# Interface swaps in a nanobody against a lipocalin-like protein

The starting design was a nanobody modelled against a lipocalin-like domain-containing protein from a Verrucomicrobiota bacterium.

Target: MNLKKQIAVIVLALTATTSPVWSQDRQPLPSPTAHTLHGTWRVTRTGVDCITGQDILSFPAIMTFNQGGTYTGYGVPPGGDPGQGTEYGVWQREPGSHNYSNRAVFYSYTAEGDFDGRGEATEAIQLTTADSFTGTGTVQIFDADGNLIATICATSTGTRFE

Starting nanobody: DVQLVESGGGSVQAGGSLRLSCAASGRTPSIFLMAWFRQAPGKEREFVVAINARRRSTSYADSVKGRFTISVDNAKDTVYLQMNSLKPEDTAVYYCAAYMLNKEDKTVQSYWGLGTQVTVSS

Folding the sequences together gives this model.
Amino acid sequence: MNLKKQIAVIVLALTATTSPVWSQDRQPLPSPTAHTLHGTWRVTRTGVDCITGQDILSFPAIMTFNQGGTYTGYGVPPGGDPGQGTEYGVWQREPGSHNYSNRAVFYSYTAEGDFDGRGEATEAIQLTTADSFTGTGTVQIFDADGNLIATICATSTGTRFE
Amino acid sequence: DVQLVESGGGSVQAGGSLRLSCAASGRTPSIFLMAWFRQAPGKEREFVVAINARRRSTSYADSVKGRFTISVDNAKDTVYLQMNSLKPEDTAVYYCAAYMLNKEDKTVQSYWGLGTQVTVSS
Repeated sequence: MNLKKQIAVIVLALTATTSPVWSQDRQPLPSPTAHTLHGTWRVTRTGVDCITGQDILSFPAIMTFNQGGTYTGYGVPPGGDPGQGTEYGVWQREPGSHNYSNRAVFYSYTAEGDFDGRGEATEAIQLTTADSFTGTGTVQIFDADGNLIATICATSTGTRFE
Repeated sequence: DVQLVESGGGSVQAGGSLRLSCAASGRTPSIFLMAWFRQAPGKEREFVVAINARRRSTSYADSVKGRFTISVDNAKDTVYLQMNSLKPEDTAVYYCAAYMLNKEDKTVQSYWGLGTQVTVSS
């Protein structure tokens, strides 16, 4: 068994983009901000087997969804890549729903500081209450030459940071 | 087709040591991560340690830091867990897990051993 081919892990979601019926081309009134994904969240991320869904590892992350649709976040699993950078991306709400999509990229570097690839993540997030969410998604990991080397499947749960 | 086999469990007095082994058999795909977990009676399975061979990085649960050490012998395709200064709280079934990459689409899939019992008496 050769352990030299292991790859750093970050875990994120599949997206759904369909519009619900109540969004019938009418511009909705502004929603209260406390009932959207906007804000900062304490998140537990769980890597899962992509076929069976069996939990592999859970670890903490922080995710911030800015008003205006930009995203930053960070969390590295146990045994993960310490050279993994901050996640940057975008998020959007499916109109008229509690469902959101999130797309992010992070870059990775070796301990020597050399570029070592990137992760591209997508996540489907559902607010379960005003202050909690669940998410599912994937992260595609690319090496420094741009080759896809892993797809990691994951779930998440979040609680609002204050 | 891939089998993970743990060995080295047993009974020991508190303060003692044990060394667990995890050997892979069969045609193994690329290993993404190797980890040890444990499960005590009536408790959920908990993380103990993982090793990421690409980065040569390790991560230990706080409860075992400084007492447990993971290592790899590539010549024998075996991962070891050296457990020193054992406490009764370390009593559990210990499981080896490997997270491997599917050849076609690179998706991560998990493989688990059947576990080895560790019992630490006071």

Residues are numbered sequentially along each chain, without an antibody numbering scheme. The nanobody's CDR3 formed backbone hydrogen bonds with target D49, C50 and T151, while its CDR2 lay along the target's P78–D81 loop and made salt bridges to target D81 and D116. CDR1 touched target G79 and I152, and framework residues F37 and F47 met target L57.

All structures and effects were computed, not measured, with each effect judged by comparing predicted interfaces. Every mutant was built on and compared with the template, the best design up to that point.

## 1. R55K

Binder R55, in CDR2, formed salt bridges with target D81 and D116. With lysine there, predicted binding was much stronger, and the mutant became the template. K55 kept these salt bridges, while binder L33, F37 and S57 gained contact with target L57, I56 and P82, respectively. The smaller cation may have let neighbouring residues settle closer.

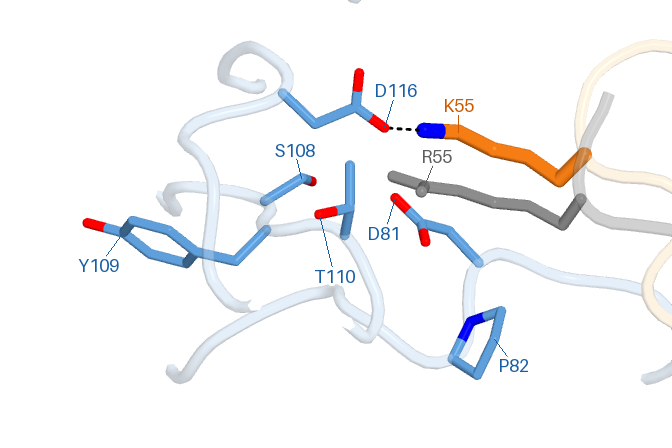
R55K near target D81, P82 and D116, with the old side chain in gray, the new one in orange and target residues in blue. Dashes in these pictures mark polar contacts in a single prediction; the text follows the consensus of the predictions, so the two can differ.

## 2. K55V

Binder K55, which paired with target D81 and D116, was replaced by valine. Predicted affinity fell sharply. V55 only grazed target G80–P82, the nanobody moved, and binder F32 left target A150 and I152. A short, uncharged side chain cannot pair with the aspartates, which probably helped anchor CDR2.

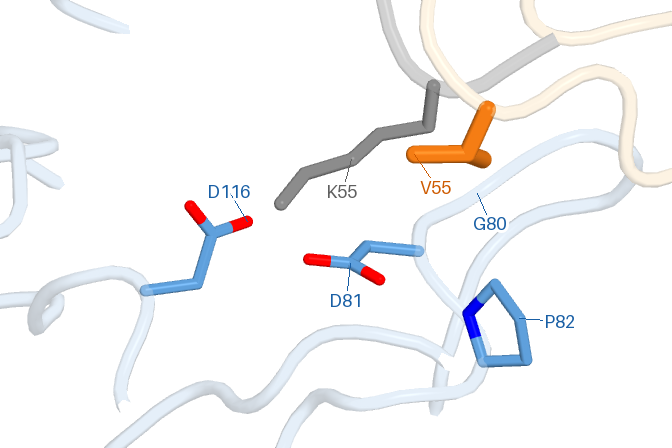
K55V with target G80, D81, P82 and D116.

## 3. Q109Y

In CDR3, binder Q109 rested against target D49. The tyrosine mutant ranked lower. Y109 made little contact with target D49 or I51, and binder Y99 lost its hydrogen bond to the target G47 backbone. The rigid ring may have fitted this spot less well than a flexible chain.

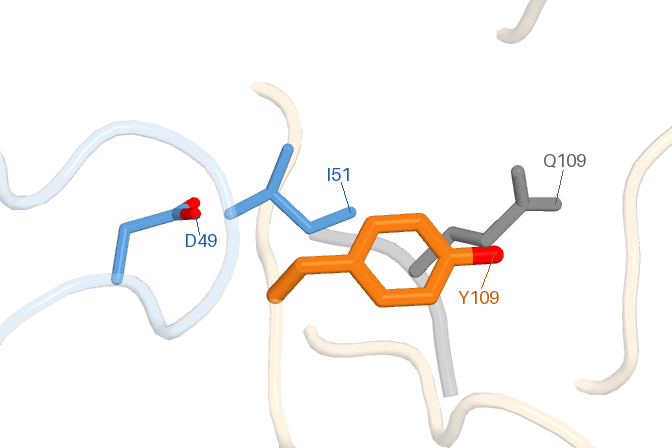
Q109Y with target D49 and I51, the old binder overlaid on the new pose.

## 4. S110M

Binder S110 touched target D49 and I56, bonded to D49 through its own backbone, and hydrogen-bonded to the target Q54 backbone. On swapping it for methionine, the modelled interface deteriorated markedly. M110 kept the D49 bond and I56 contact, but the Q54 bond disappeared, as did the bond from binder W112 to the target D55 backbone. The longer side chain probably crowded this part of CDR3.

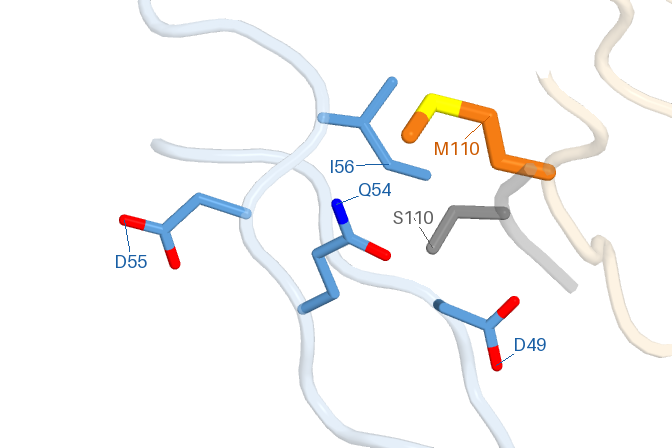
S110M among target D49, Q54, D55 and I56.

## 5. V108K

Binder V108 paired its backbone with those of target C50 and T151 and leaned against target I152. Lysine was predicted to impair binding severely. The nanobody changed position, and K108 lost the pairing, merely brushing target D49 and I51. A long, charged side chain seems ill suited to a snug site beside an isoleucine.

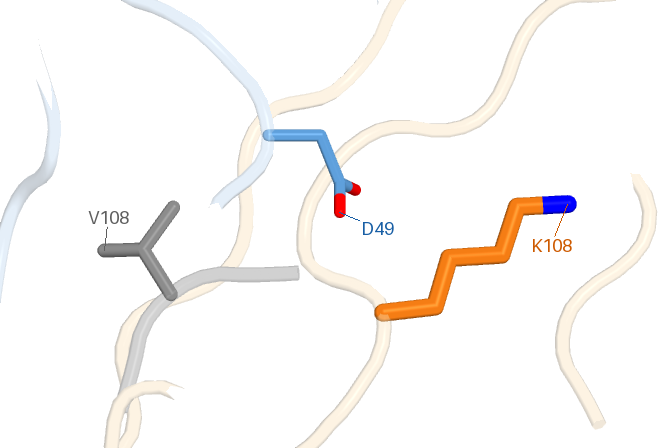
V108K near target D49, the old binder overlaid on the new pose.

## 6. A50E

Binder A50, in CDR2, sat against target P78. The glutamate mutant ranked far lower and could not be placed reliably on the target. A likely cause was the introduction of bulk and charge where a methyl group had met a nonpolar proline ring.

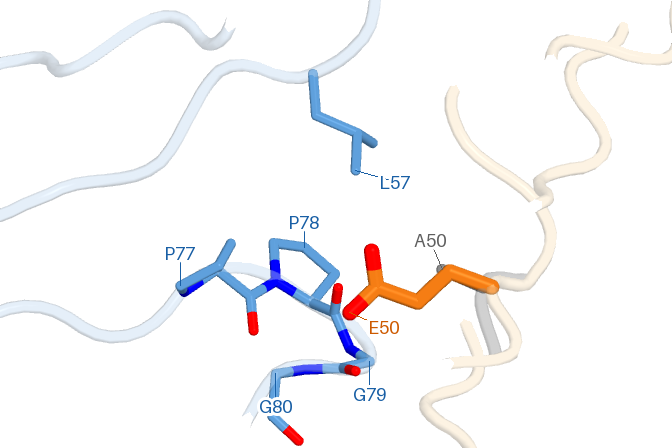
A50E near target L57, P78 and G79, the mutant overlaid on the template's pose.

## 7. N52D+Y99Q+K106Q

Binder N52 hydrogen-bonded to the target G79 backbone. Binder Y99 touched target G47 and I56 and bonded to the G47 and V48 backbones, while binder K106 lay against target I149 and A150 and paired its backbone with T151. Predicted binding was much weaker after the combined swaps, and the binding mode became uncertain. Losing the aromatic ring or adding negative charge near an acidic patch could have contributed, but no swap was isolated.

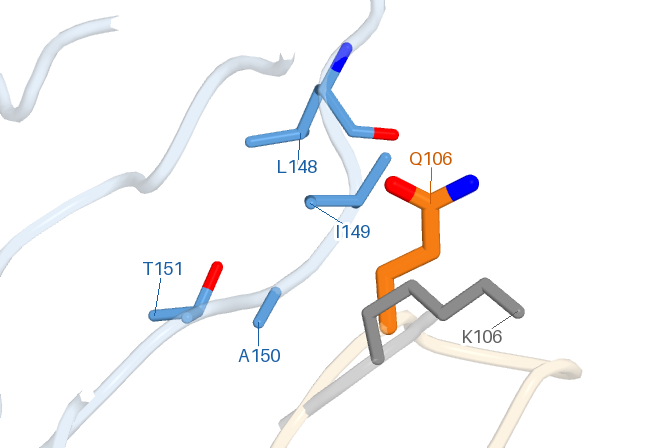
K106Q beside target L148, I149, A150 and T151.

## 8. F32Y+V108A+S110G

Binder F32, in CDR1, touched target A150 and I152. Binder V108 engaged target C50, T151 and I152, and binder S110 engaged target D49, Q54 and I56. The modelled interface improved, and this mutant became the template.

Y32 and A108 retained their predecessors' contacts, whereas G110 kept only the backbone bond to target D49. Binder Y99 gained contact with target V48, and binder Q109 with target I51. Smaller side chains may have let CDR3 seat more easily, although the credit cannot be divided among the swaps.

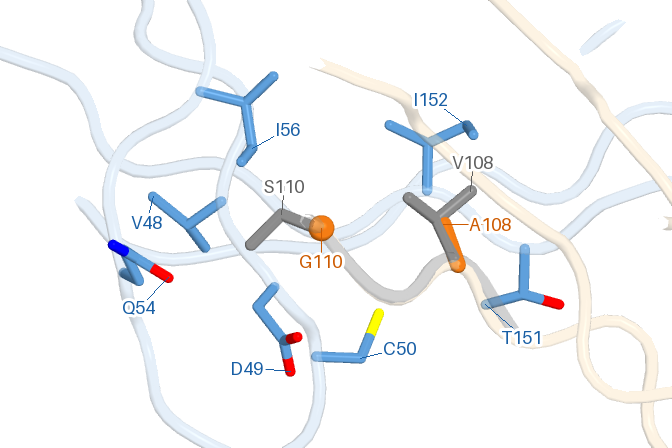
V108A and S110G with target D49, C50, I56, T151 and I152.

## 9. Y99F

Binder Y99 now lay against target G47, V48 and I56 and hydrogen-bonded to the V48 backbone. Removing its hydroxyl raised predicted affinity, and the swap was carried forward. F99 lost the hydrogen bond but kept the other contacts and added target L57. This largely nonpolar patch apparently suited a plain aromatic ring better.

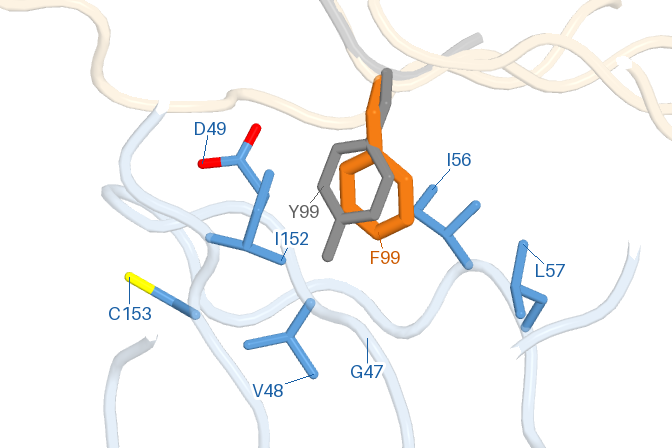
Y99F among target G47, V48, I56 and L57.

## 10. S57T

Binder S57, in CDR2, hydrogen-bonded to the backbone of target G79 and G80 and touched P82. Threonine left predicted binding essentially unchanged, so the template was retained. T57 reproduced these interactions, and its extra methyl group apparently added little.

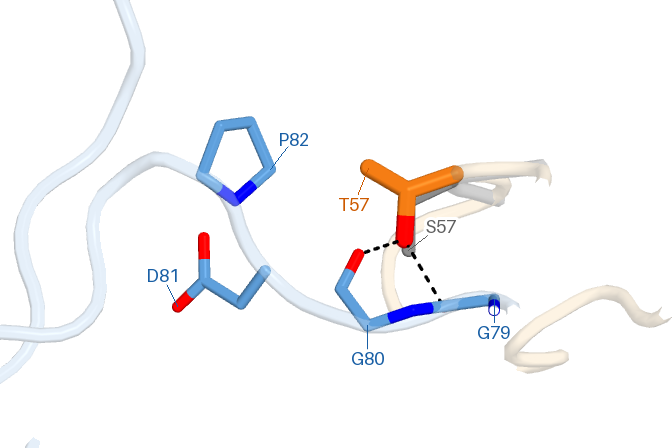
S57T along target G79, G80, D81 and P82.

## 11. D105A

Binder D105, in CDR3, had only marginal contact with target L148 and T151. Alanine was predicted to impair binding greatly, and no dependable arrangement of the complex emerged. The contacts do not explain this result. The aspartate may have supported the shape of CDR3 itself.

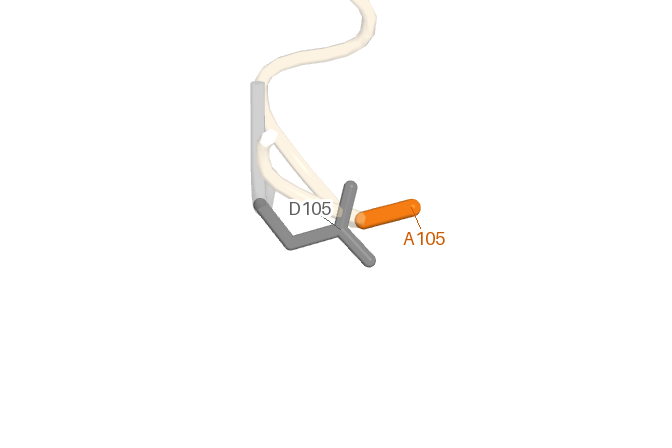
D105A, with no target residue close enough to be drawn.

## 12. A97G+L101P+Q109R

Within CDR3, binder A97 grazed target I56, L101 touched target A150, and Q109 touched target D49 and I51. Together the swaps lowered predicted affinity. R109 added a salt bridge to target D49 and P101 still met A150, but G97 had no consistent contact. Binder Y32 also left target A150 and I152, and binder N52 lost its backbone bond with target G79. Glycine and proline may have altered the loop's geometry, though the individual effects are unknown.

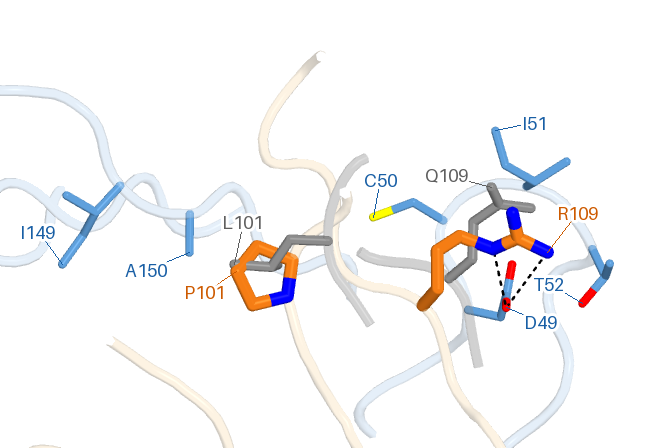
Q109R and L101P with target D49, I51 and A150.

## 13. L33M+S57N+S59E

Binder L33 touched target L57, binder S57 engaged target G79, G80 and P82, and binder S59 touched target P78. The mutant ranked about level with the template and was not kept. M33 and E59 preserved the old contacts. N57 lost the bond to the target G79 backbone while E59 gained one, so small changes may have cancelled out.

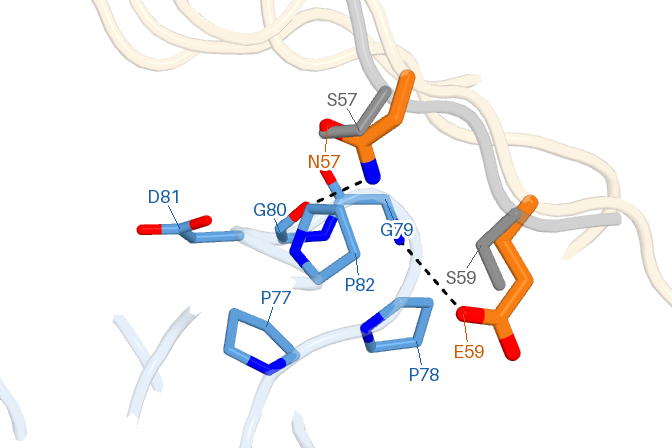
S57N and S59E along target P78, G79, G80 and P82.

## 14. N52D+F99D+G110N

Binder N52 and G110 made backbone bonds to target G79 and D49, respectively, and binder F99 covered target G47, V48, I56 and L57. The modelled interface deteriorated badly, leaving the nanobody without a well-defined placement. Aspartate is a poor match for the nonpolar patch, and asparagine may have crowded position 110. N52D was also present in mutant 7, but was never tested alone.

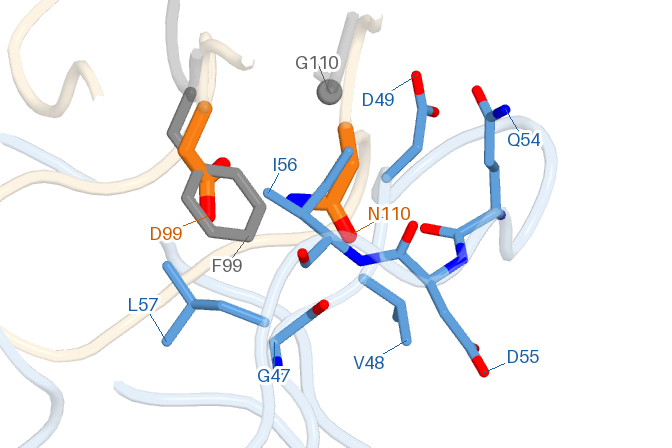
F99D and G110N near target V48, D49, I56 and L57, the mutant overlaid on the template's pose.

## 15. K106Y

Binder K106 lay against target I149 and A150, its backbone paired with target T151. Predicted affinity was similar with tyrosine, and the template stayed. Y106 kept these interactions and also reached target L148, suggesting that the lysine's charge mattered little.

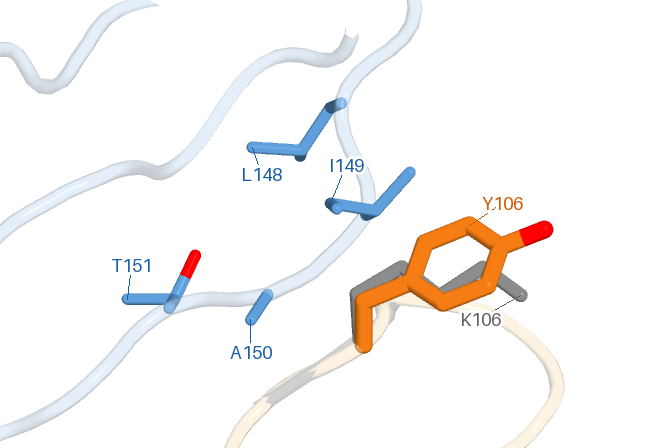
K106Y beside target L148, I149, A150 and T151.

## 16. Y32V+A97W+Y111K

Binder Y32 rested on target A150 and I152, while binder A97 and Y111 were only lightly in touch with target I56. This mutant ranked far below the template, and its position on the target was unresolved. Valine may have been too short at 32, or tryptophan too large at 97, and a contribution from K111 cannot be excluded.

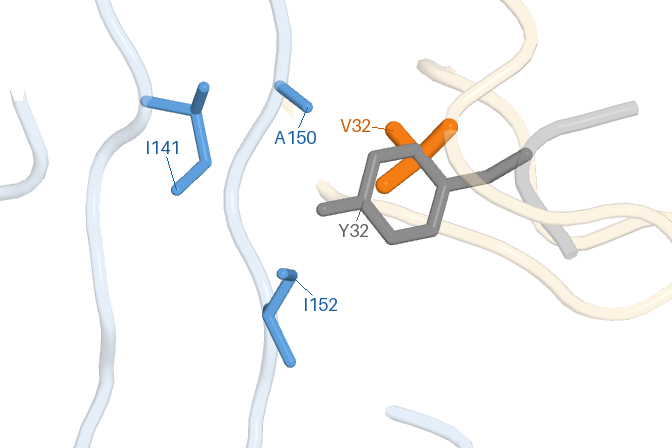
Y32V near target I141, A150 and I152.

## 17. S57G

Here binder S57 lost the side chain that lay along target G79, G80 and P82. Predicted binding hardly changed, and serine was retained. G57 only skimmed the loop, while binder K55 gained a hydrogen bond to the target D116 backbone. The serine's bonds were apparently dispensable, or were offset by this new one.

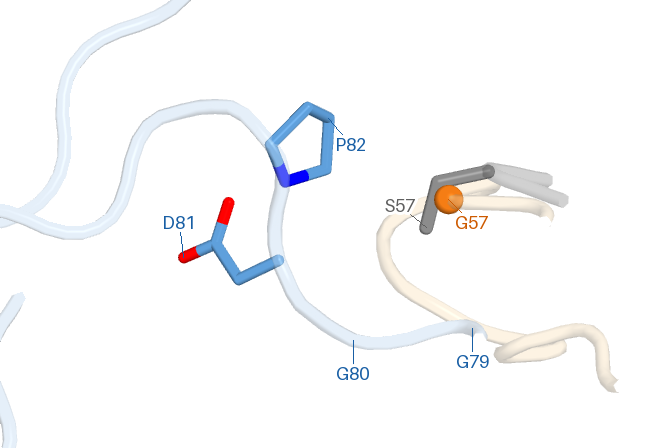
S57G along target G79, G80, D81 and P82.

## 18. K106L

Binder K106, in contact with target I149, A150 and T151, was swapped for leucine. The modelled interface was neither clearly better nor worse, and lysine stayed. L106 exchanged target A150 for L148 and kept the I149 contact and the T151 backbone pairing. As with tyrosine, that pairing probably mattered more than the side chain.

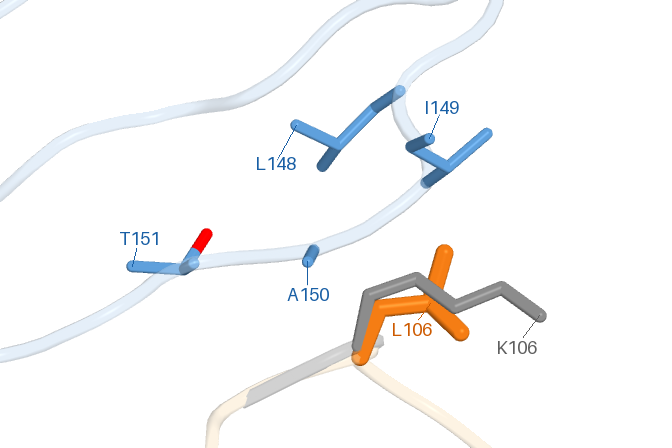
K106L beside target L148, I149, A150 and T151.

## Final design

The best design was mutant 9, which differed from the start by F32Y+R55K+Y99F+V108A+S110G. It ranked far higher than the starting nanobody, and its interface was predicted with confidence.

Final nanobody: DVQLVESGGGSVQAGGSLRLSCAASGRTPSIYLMAWFRQAPGKEREFVVAINARKRSTSYADSVKGRFTISVDNAKDTVYLQMNSLKPEDTAVYYCAAFMLNKEDKTAQGYWGLGTQVTVSS

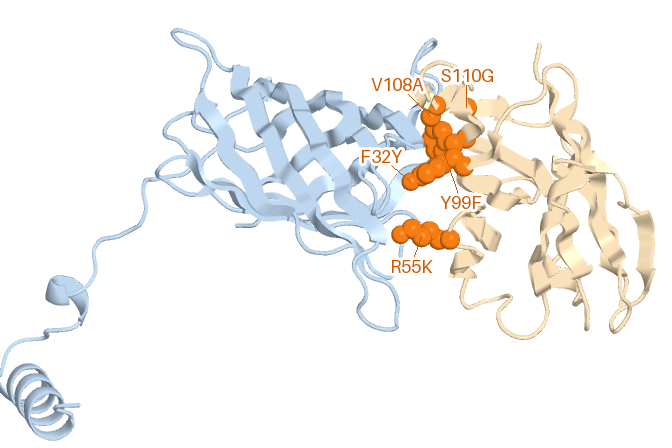
The final complex, with the target in pale blue, the binder in pale orange and the side chains that differ from the start as orange spheres.

## What the target wants from a binder

The predictions favored a CDR3 whose backbone bonds to target D49, C50 and T151 through binder positions 106, 108 and 110. Small residues suited 108 and 110, with alanine and glycine in the best design. Binder position 99 favored phenylalanine against target V48, I56 and L57, and every template kept an aromatic residue at 32, beside target A150 and I152. In CDR2, position 55 favored a cation for target D81 and D116, with lysine ahead of arginine. Positions 57 and 106 tolerated varied side chains without a predicted gain.

The predictions argued against long side chains at binder 108 or 110, glutamate at 50, tyrosine at 109, and loss of the charge at 55. They also favored keeping binder D105, despite its slight contact with the target. Aspartate at 52 and glutamine or aspartate at 99 appeared only in combinations with much weaker predicted binding, so the evidence against them is less direct.